Tuning a nanobody against the Doc toxin

The target is Doc (death on curing), a toxin from a hydrothermal vent metagenome. All structures and outcomes here are computational: each effect on binding comes from a computed interface score, not an experiment.

Target sequence: MKKYIVEILDNAIVEIENITDYIAEDSVTNALNWYEDITEKIRSLDSMPERCPIADENPYFDFEVHCLLVSDYRVLYRINGNKVEILHIKHPRMNR

Starting nanobody: EVQLVESGGGLVQAGGSLRLSCVASGITSRFLALAWYRQPPGNERDWVATILGKITADADSVKGRFTVSRDNAKNTLYLQMNSLEPEDTATYYCWDQLFVIWGQGTLVTVSS

Computed backbone of the complex, before any changes:
Amino acid sequence: MKKYIVEILDNAIVEIENITDYIAEDSVTNALNWYEDITEKIRSLDSMPERCPIADENPYFDFEVHCLLVSDYRVLYRINGNKVEILHIKHPRMNR
Amino acid sequence: EVQLVESGGGLVQAGGSLRLSCVASGITSRFLALAWYRQPPGNERDWVATILGKITADADSVKGRFTVSRDNAKNTLYLQMNSLEPEDTATYYCWDQLFVIWGQGTLVTVSS
């Protein structure tokens, strides 16, 4: 079974930090729990990353983009050789 | 390869201060969240403090005495420890959940 190197790109890192800051306005505990959950789910993409469907956003990219759903958040990623590159974290109530 | 290296530990009198550093290296992107844990002699590791984005959290046992901060330009996490007590004696570790890595630790000994 092939294992992939999961890499979170800078734009996605910024988005994760912004989301945690937003959640923390109500609850620091919830923000930290969310961070633990989202990072655990992202790391699981080291195995069988093809399992997630093509993202609705794919037409806006020059390459194939998949979507992992974590609660209401959509994790957009690409499979690039032996790497899974996390491109964006999207939420329905956030502007693109 | 990703590495976390702690420094700044040592022997200090009760009531004194130390500043610990944790330098992250070997990454292609910056760290998201870093945490400090400590392991007193003969005990398990206990959470001390975490910084993630703009938020910080710390354990009740160190609240008001320890301050966690981060310098993203240097990929460095700091722990400012004030009003140290003998019970703070421990090996202090830096932790990153994203990469699932620990530093090797830096020993802090607080004499009575």
């Amino acid at each position: 079974m092939k294992k992939y190197i999961v890499e979170i790109l800078d734009n996605a890192i910024v988005e994760i930090e912004n989301i945690t800051d937003y959640i923390a306005e109500d609850s620091v505990t919830n923000a930290l729990n969310w961070y633990e959950d989202i990072t655990e789910k992202i790391r699981s993409l080291d195995s069988m990353p093809e399992r997630c469907p093509i993202a609705d956003e794919n037409p806006y990219f020059d390459f194939e983009v998949h979507c992992l759903l974590v609660s209401d958040y959509r994790v957009l990623y690409r499979i690039n050789g032996n790497k899974v590159e996390i491109l964006h974290i999207k939420h329905p109530r956030m502007n693109r | 390869e990703v590495q976390l290296v702690e420094s700044g530990g040592g022997l200090v009198q009760a009531g004194g201060s130390l500043r610990l550093s944790c330098v992250a290296s070997g990454i292609t992107s910056r760290f998201l969240a870093l945490a400090w844990y400590r392991q007193p002699p003969g005990n398990e590791r206990d959470w001390v403090a975490t910084i993630l984005g703009k938020i910080t959290a710390d354990a009740d046992s160190v609240k008001g005495r320890f301050t966690v901060s981060r310098d993203n330009a240097k990929n460095t996490l700091y722990l400012q420890m004030n009003s140290l007590e003998p019970e703070d004696t421990a090996t202090y570790y830096c932790w990153d959940q994203l990469f699932v890595i620990w530093g090797q630790g830096t020993l802090v000994t607080v004499s009575s």

Residues are numbered sequentially along each chain, not by an antibody scheme, and changes are always to the binder.

The nanobody starts against a mostly helical face of the target. In CDR1, Arg30 touches target Ile13 and forms a salt bridge with Glu17, which also pairs with the binder's framework Arg70. Binder Leu32 and Ala33 lie against target Tyr35. In CDR2, Leu52, Lys54 and Ile55 cover target Thr20, Asp21, Ala24 and Leu32. In CDR3, Gln97, Leu98 and Val100 reach target Ile8, Glu36, Thr39 and Arg43.

1. Leu52Glu replaces a CDR2 leucine resting on target Thr20, Leu32 and Tyr35. The variant ranks lower than the starting design. Its pose is too uncertain to interpret, but burying a charge on this largely nonpolar patch is probably costly.

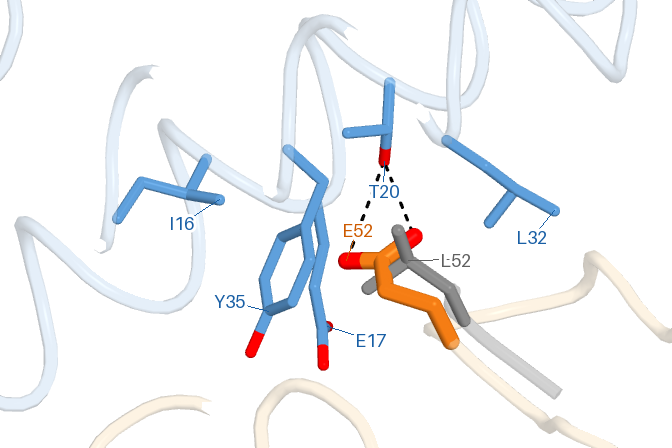
Leu52Glu near target Thr20, Leu32 and Tyr35, with the old side chain gray, the new one orange and target residues blue. The close-ups each come from a single predicted structure, whose polar contacts are dashed; a bond that most other predictions lack is treated as absent in the text.

2. Phe31Asn alters a CDR1 residue that grazes target Glu17, while Leu98Gly removes the side chain lying on target Ile8 and Thr39. The pair is predicted to weaken binding. No reliable pose emerges; lost nonpolar packing is a plausible cause, though the changes cannot be separated.

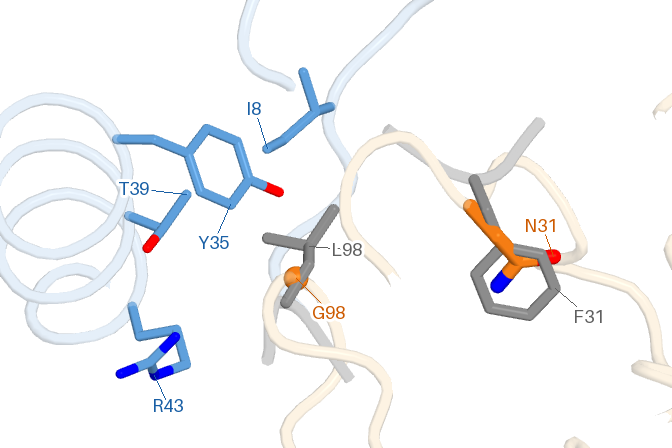
Leu98Gly and Phe31Asn, with target Ile8, Tyr35, Thr39 and Arg43.

3. Phe31Arg and Leu98Trp revisit those positions, beside target Glu17 and against Ile8 and Thr39, respectively. Predicted affinity rises sharply, and both changes are carried forward. Arg31 remains peripheral, but Trp98 spreads over target Val6, Ile8, Thr39, Ile42 and Arg43, with a backbone hydrogen bond to Arg43. Binder Gln97 gains a hydrogen bond to target Tyr35. The broad indole ring is the likelier contributor, although it is not tested alone here.

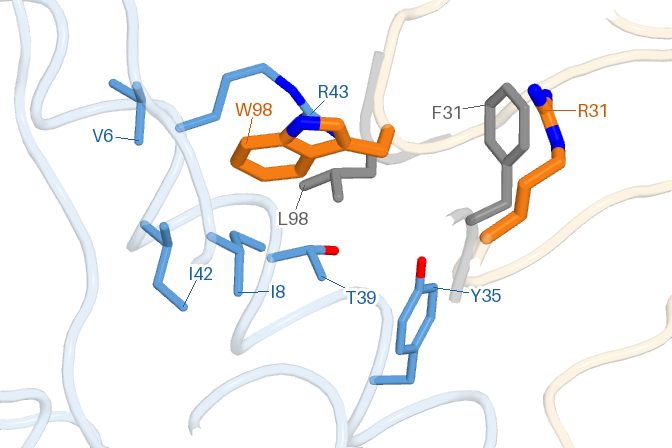
Leu98Trp and Phe31Arg, with target Val6, Ile8, Thr39, Ile42 and Arg43.

4. Arg30His alters the residue contacting target Ile13 and Glu17, and Gln97Asp the one hydrogen-bonded to target Tyr35, Thr39 and Arg43. The variant ranks about level with the best design so far and is not kept. His30 lacks the salt bridge, while Asp97 keeps the Tyr35 and Arg43 bonds. New contacts from binder Leu32 to target Ile16 and binder Lys54 to target Asp21 may offset the losses.

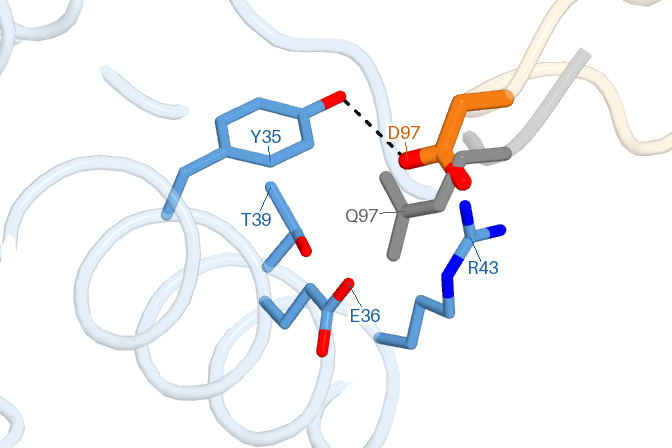
Gln97Asp beside target Tyr35, Glu36, Thr39 and Arg43.

5. Ala33Leu enlarges a CDR1 residue that touches target Tyr35 and hydrogen-bonds to it through the backbone. The calculation favors the change, and it is retained. Leu33 keeps both interactions, and binder Lys54 regains contact with target Asp21. Leucine probably covers more of the tyrosine ring than a methyl group can.

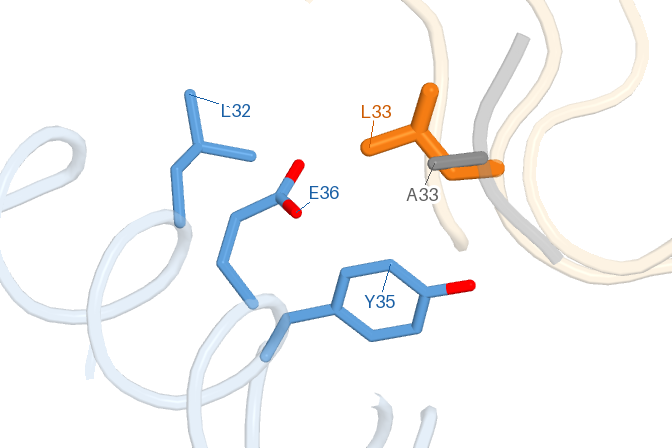
Ala33Leu beside target Leu32, Tyr35 and Glu36.

6. Gly53Arg adds a side chain at a CDR2 position that only brushes target Glu17 and Asp21. This variant is inferior by the score. Arg53 lies against Glu17 and forms a salt bridge with Asp21, but binder Arg30 loses its hold on target Ile13 and Glu17. A side chain here seems to disturb the neighboring CDR1, outweighing the new ion pair.

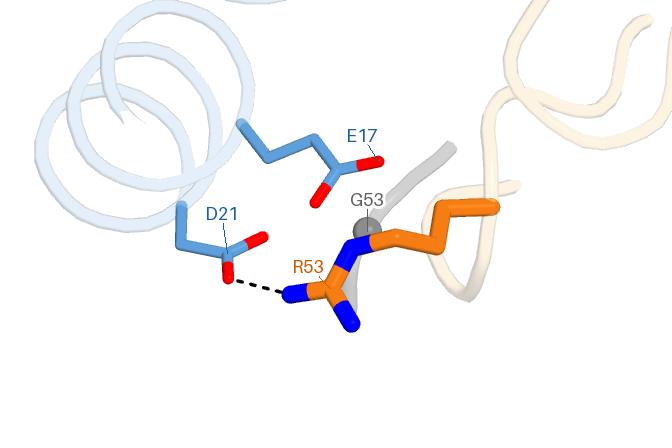
Gly53Arg beside target Glu17 and Asp21.

7. Ile55Leu reshapes a CDR2 side chain touching target Thr20, Ala24 and Leu32. It is predicted to strengthen binding and joins the best design so far. Leu55 trades Thr20 for target Val28 while keeping the other contacts. Branching farther from the backbone may fit this hydrophobic patch better.

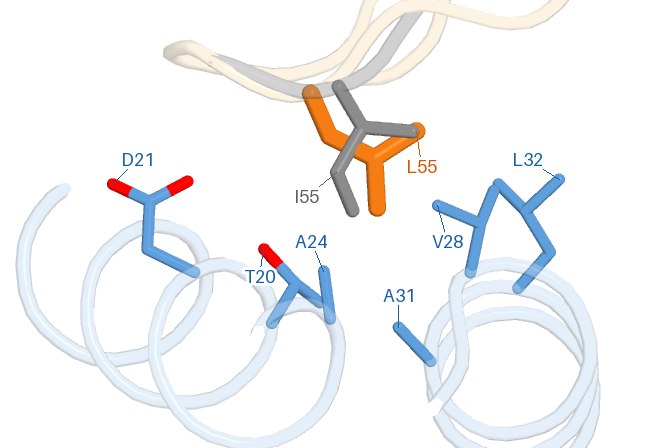
Ile55Leu among target Thr20, Ala24, Val28 and Leu32.

8. Gly53Arg, at the glycine near target Glu17, is combined with Leu55Phe, at the leucine on target Ala24, Val28 and Leu32. Predicted affinity falls. Arg53 forms salt bridges with both Glu17 and Asp21, while Phe55 reaches Asp21 but leaves target Leu32. CDR1 again sheds contacts. Since Gly53Arg is disfavored alone, the effect of phenylalanine remains unclear.

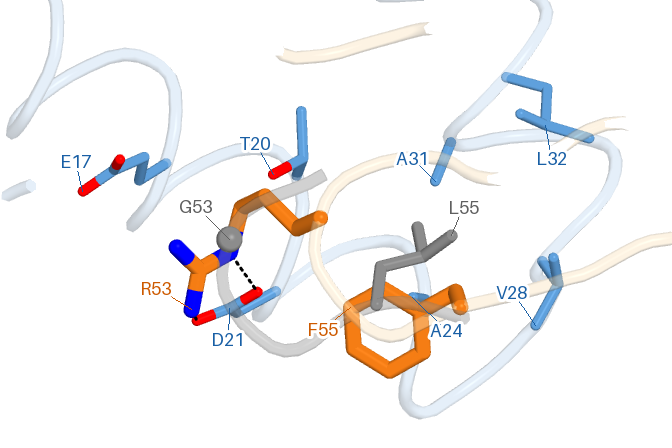
Leu55Phe and Gly53Arg, with target Glu17, Asp21, Ala24, Val28 and Leu32.

9. Gln97Thr shortens the residue that lies on target Tyr35 and hydrogen-bonds to Tyr35, Thr39 and Arg43. The variant ranks far lower. Only the backbone bond to Arg43 survives. Threonine is polar, but its hydroxyl apparently cannot reach Tyr35 as glutamine and aspartate do.

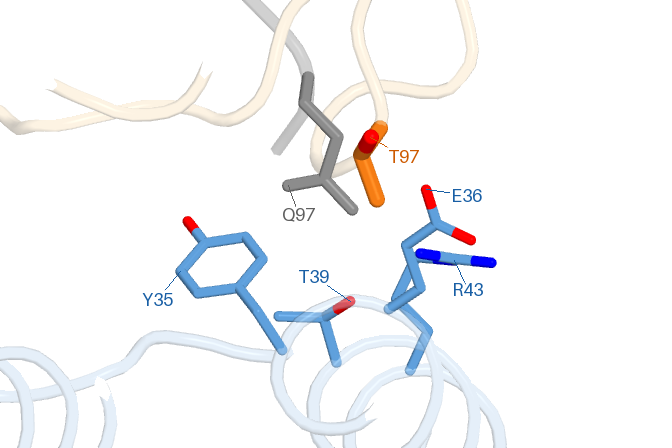
Gln97Thr beside target Tyr35, Thr39 and Arg43.

10. Arg30Met replaces an arginine that now touches target Ile13 and Val14, pairs with Glu17 and makes a backbone hydrogen bond to Asp10. Val100Tyr enlarges a residue at the fringe of target Arg43. The calculation disfavors the combination. Tyr100 rests against Arg43 and hydrogen-bonds to it, but Met30 has no stable contact. The loss in CDR1 may exceed the gain in CDR3.

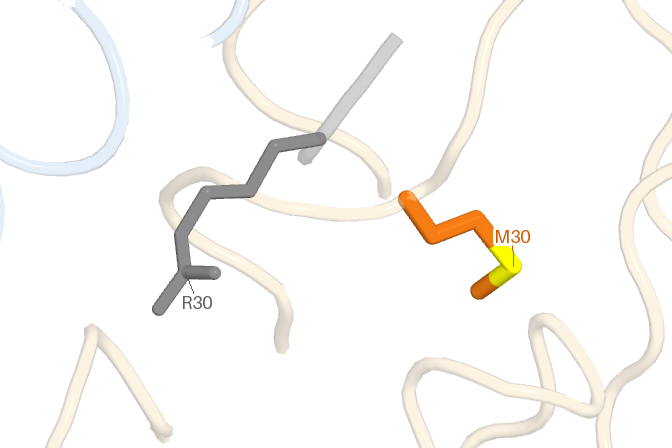
Arg30Met, with the old binder overlaid on the new pose and no target residue near enough to draw.

11. Gln97Met exchanges the amide bonded to target Tyr35 and Thr39 for a nonpolar chain of similar length. Predicted affinity drops steeply. Met97 touches target Tyr35 and Glu36 without forming hydrogen bonds, and binder Arg30 loses its salt bridge. Length alone seems insufficient: position 97 appears to need a well-placed polar group.

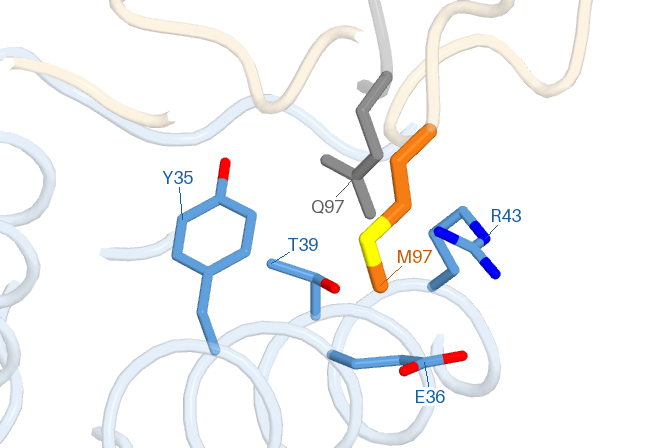
Gln97Met beside target Tyr35, Glu36, Thr39 and Arg43.

12. Trp98Tyr puts a smaller ring where the indole spans target Val6, Ile8, Thr39, Ile42 and Arg43. The change is strongly disfavored by the calculation. Tyr98 hydrogen-bonds to the Val6 backbone, but loses the packing against Val6 and Ile42 and the backbone bond to Arg43. A polar contact is probably a poor substitute for covering these hydrophobic side chains.

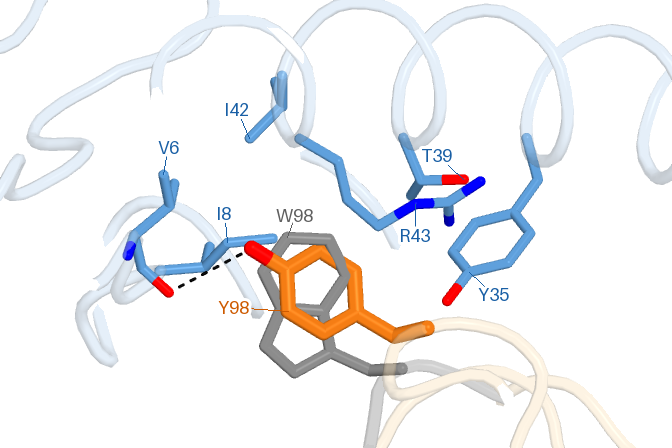
Trp98Tyr among target Val6, Ile8, Thr39, Ile42 and Arg43.

13. Arg31His alters a residue skimming target Ile13 and Glu17, while Leu55Ile replaces the leucine lying against target Ala24, Val28 and Leu32. The variant ranks lower. His31 makes no lasting contact, and Ile55 swaps target Leu32 for Thr20. This agrees with the earlier preference for leucine, though histidine may also contribute.

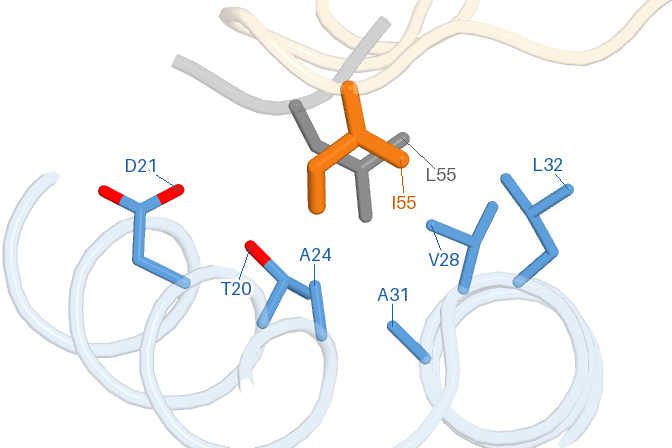
Leu55Ile among target Thr20, Ala24, Val28 and Leu32.

14. Arg30Phe removes the partner of target Asp10, Ile13, Val14 and Glu17, and Trp98Phe shrinks the ring between target Val6 and Arg43. Together they are predicted to weaken binding greatly. Phe98 keeps the same partners as tryptophan, but Phe30 finds none, and binder Leu55 leaves target Val28 and Leu32. Either the lost arginine contacts or the smaller ring could be responsible.

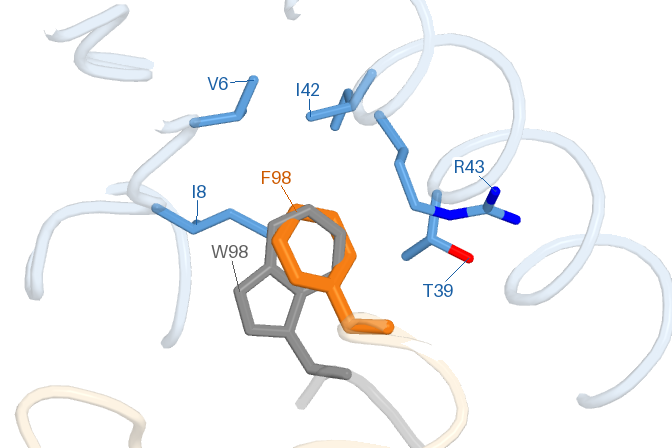
Trp98Phe among target Val6, Ile8, Thr39, Ile42 and Arg43.

15. Gly53Thr places a small, branched side chain at the glycine just touching target Glu17. The result is far inferior by the score. Thr53 presses on Glu17, while CDR1 loses its backbone bonds to target Asp10 and Tyr35. Even a modest side chain may crowd this spot, or the loop may need glycine's flexibility.

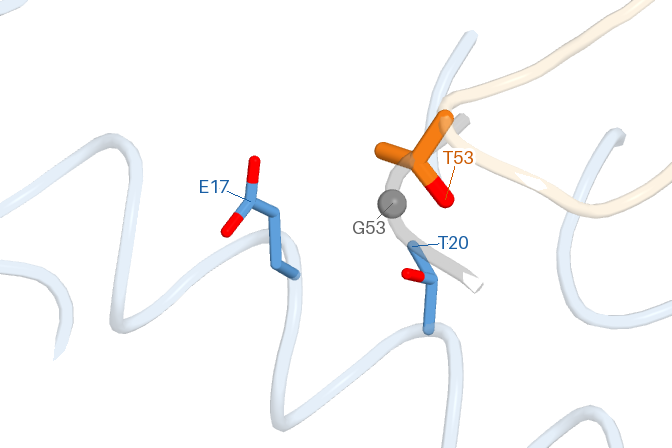
Gly53Thr beside target Glu17 and Thr20.

16. Arg30Glu reverses the charge paired with target Glu17, and Trp98Gln removes the ring covering target Val6, Ile8 and Ile42. Predicted affinity falls a long way. Glu30 only grazes target Ile13, and Gln98 scarcely reaches target Tyr35 and Arg43. Charge repulsion and lost hydrophobic contact are both plausible, in unknown proportions.

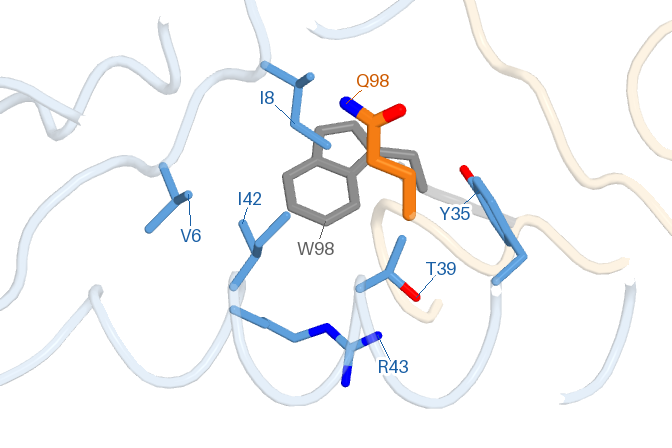
Trp98Gln with target Val6, Ile8, Tyr35, Thr39, Ile42 and Arg43.

17. Trp98Leu returns the original residue to the surface formed by target Val6, Ile8, Thr39, Ile42 and Arg43. This variant ranks much lower. Leu98 reaches only Ile8, and binder Gln97 loses its hydrogen bond to target Tyr35. This single reversal supports tryptophan as a major source of the gain in variant 3, probably through both coverage and positioning of its neighbor.

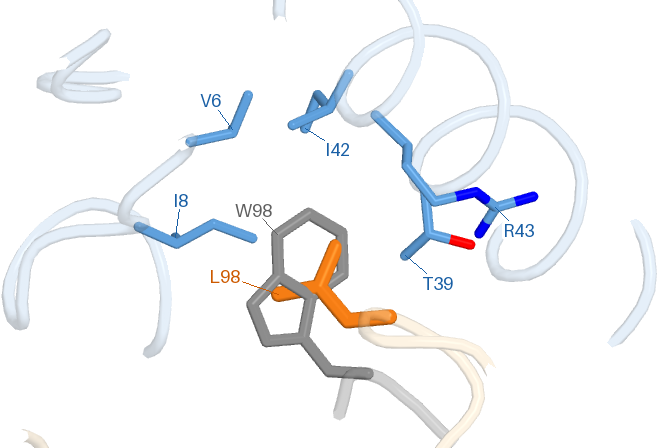
Trp98Leu among target Val6, Ile8, Thr39, Ile42 and Arg43.

18. Leu52Val trims the side chain lying between target Thr20 and Tyr35. The calculation heavily disfavors it. Val52 keeps Tyr35 but loses Thr20, and CDR1 gives up contacts with target Asp10, Val14 and Ile16. Taken with the glutamate variant, this suggests that the position needs both reach and nonpolar character.

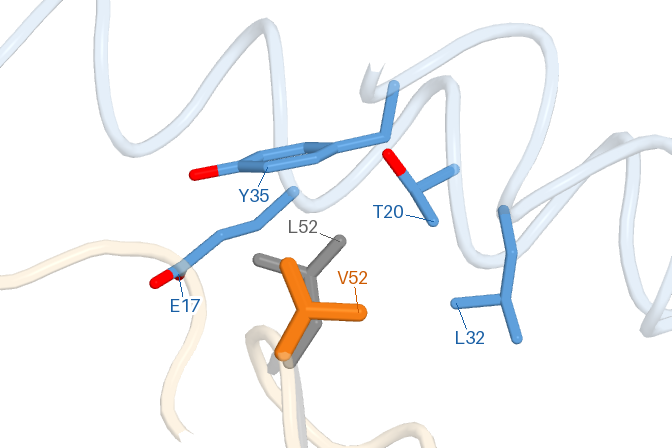
Leu52Val near target Thr20, Leu32 and Tyr35.

19. Gly53Tyr introduces an aromatic ring at the glycine bordering target Glu17. The change is predicted to weaken binding. Tyr53 lies against Glu17, but binder Arg30 lets go of target Asp10 and Val14, and binder Leu32 leaves target Ile16. As with arginine and threonine, a side chain here seems to unsettle CDR1, though the contacts do not explain why threonine fares worst.

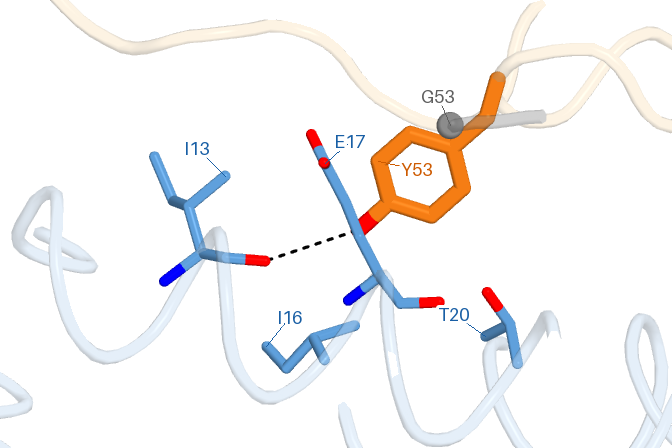
Gly53Tyr near target Ile13, Ile16, Glu17 and Thr20.

The best design overall is variant 7, carrying Phe31Arg, Ala33Leu, Ile55Leu and Leu98Trp. It ranks far above the starting design, and its interface is modelled with confidence.

Final nanobody: EVQLVESGGGLVQAGGSLRLSCVASGITSRRLLLAWYRQPPGNERDWVATILGKLTADADSVKGRFTVSRDNAKNTLYLQMNSLEPEDTATYYCWDQWFVIWGQGTLVTVSS

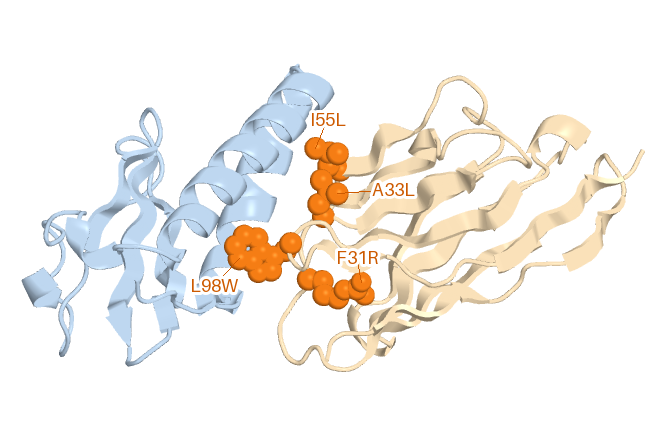
The final complex, with the target pale blue, the binder pale orange and side chains that differ from the start as orange spheres.

The predictions favor broad nonpolar contact supported by a few well-placed polar bonds. In CDR3, position 98 needs tryptophan's large ring over target Val6, Ile8, Thr39, Ile42 and Arg43, and position 97 a polar side chain, such as glutamine, that reaches target Tyr35. Leucine is preferred at binder position 33 against target Tyr35, at 52 between Thr20 and Tyr35, and at 55 on Ala24, Val28 and Leu32. Binder Leu32, never varied, also covers target Ile13, Ile16 and Tyr35. Arginine suits position 30, facing target Ile13, Val14 and Glu17, although it was never changed alone and a histidine variant scored about the same.

The calculations argue against smaller residues at 98, threonine or methionine at 97, a charged or shortened side chain at 52, and replacing Gly53. On this target, a new salt bridge or hydrogen bond is not expected to help when it costs contacts that are already in place.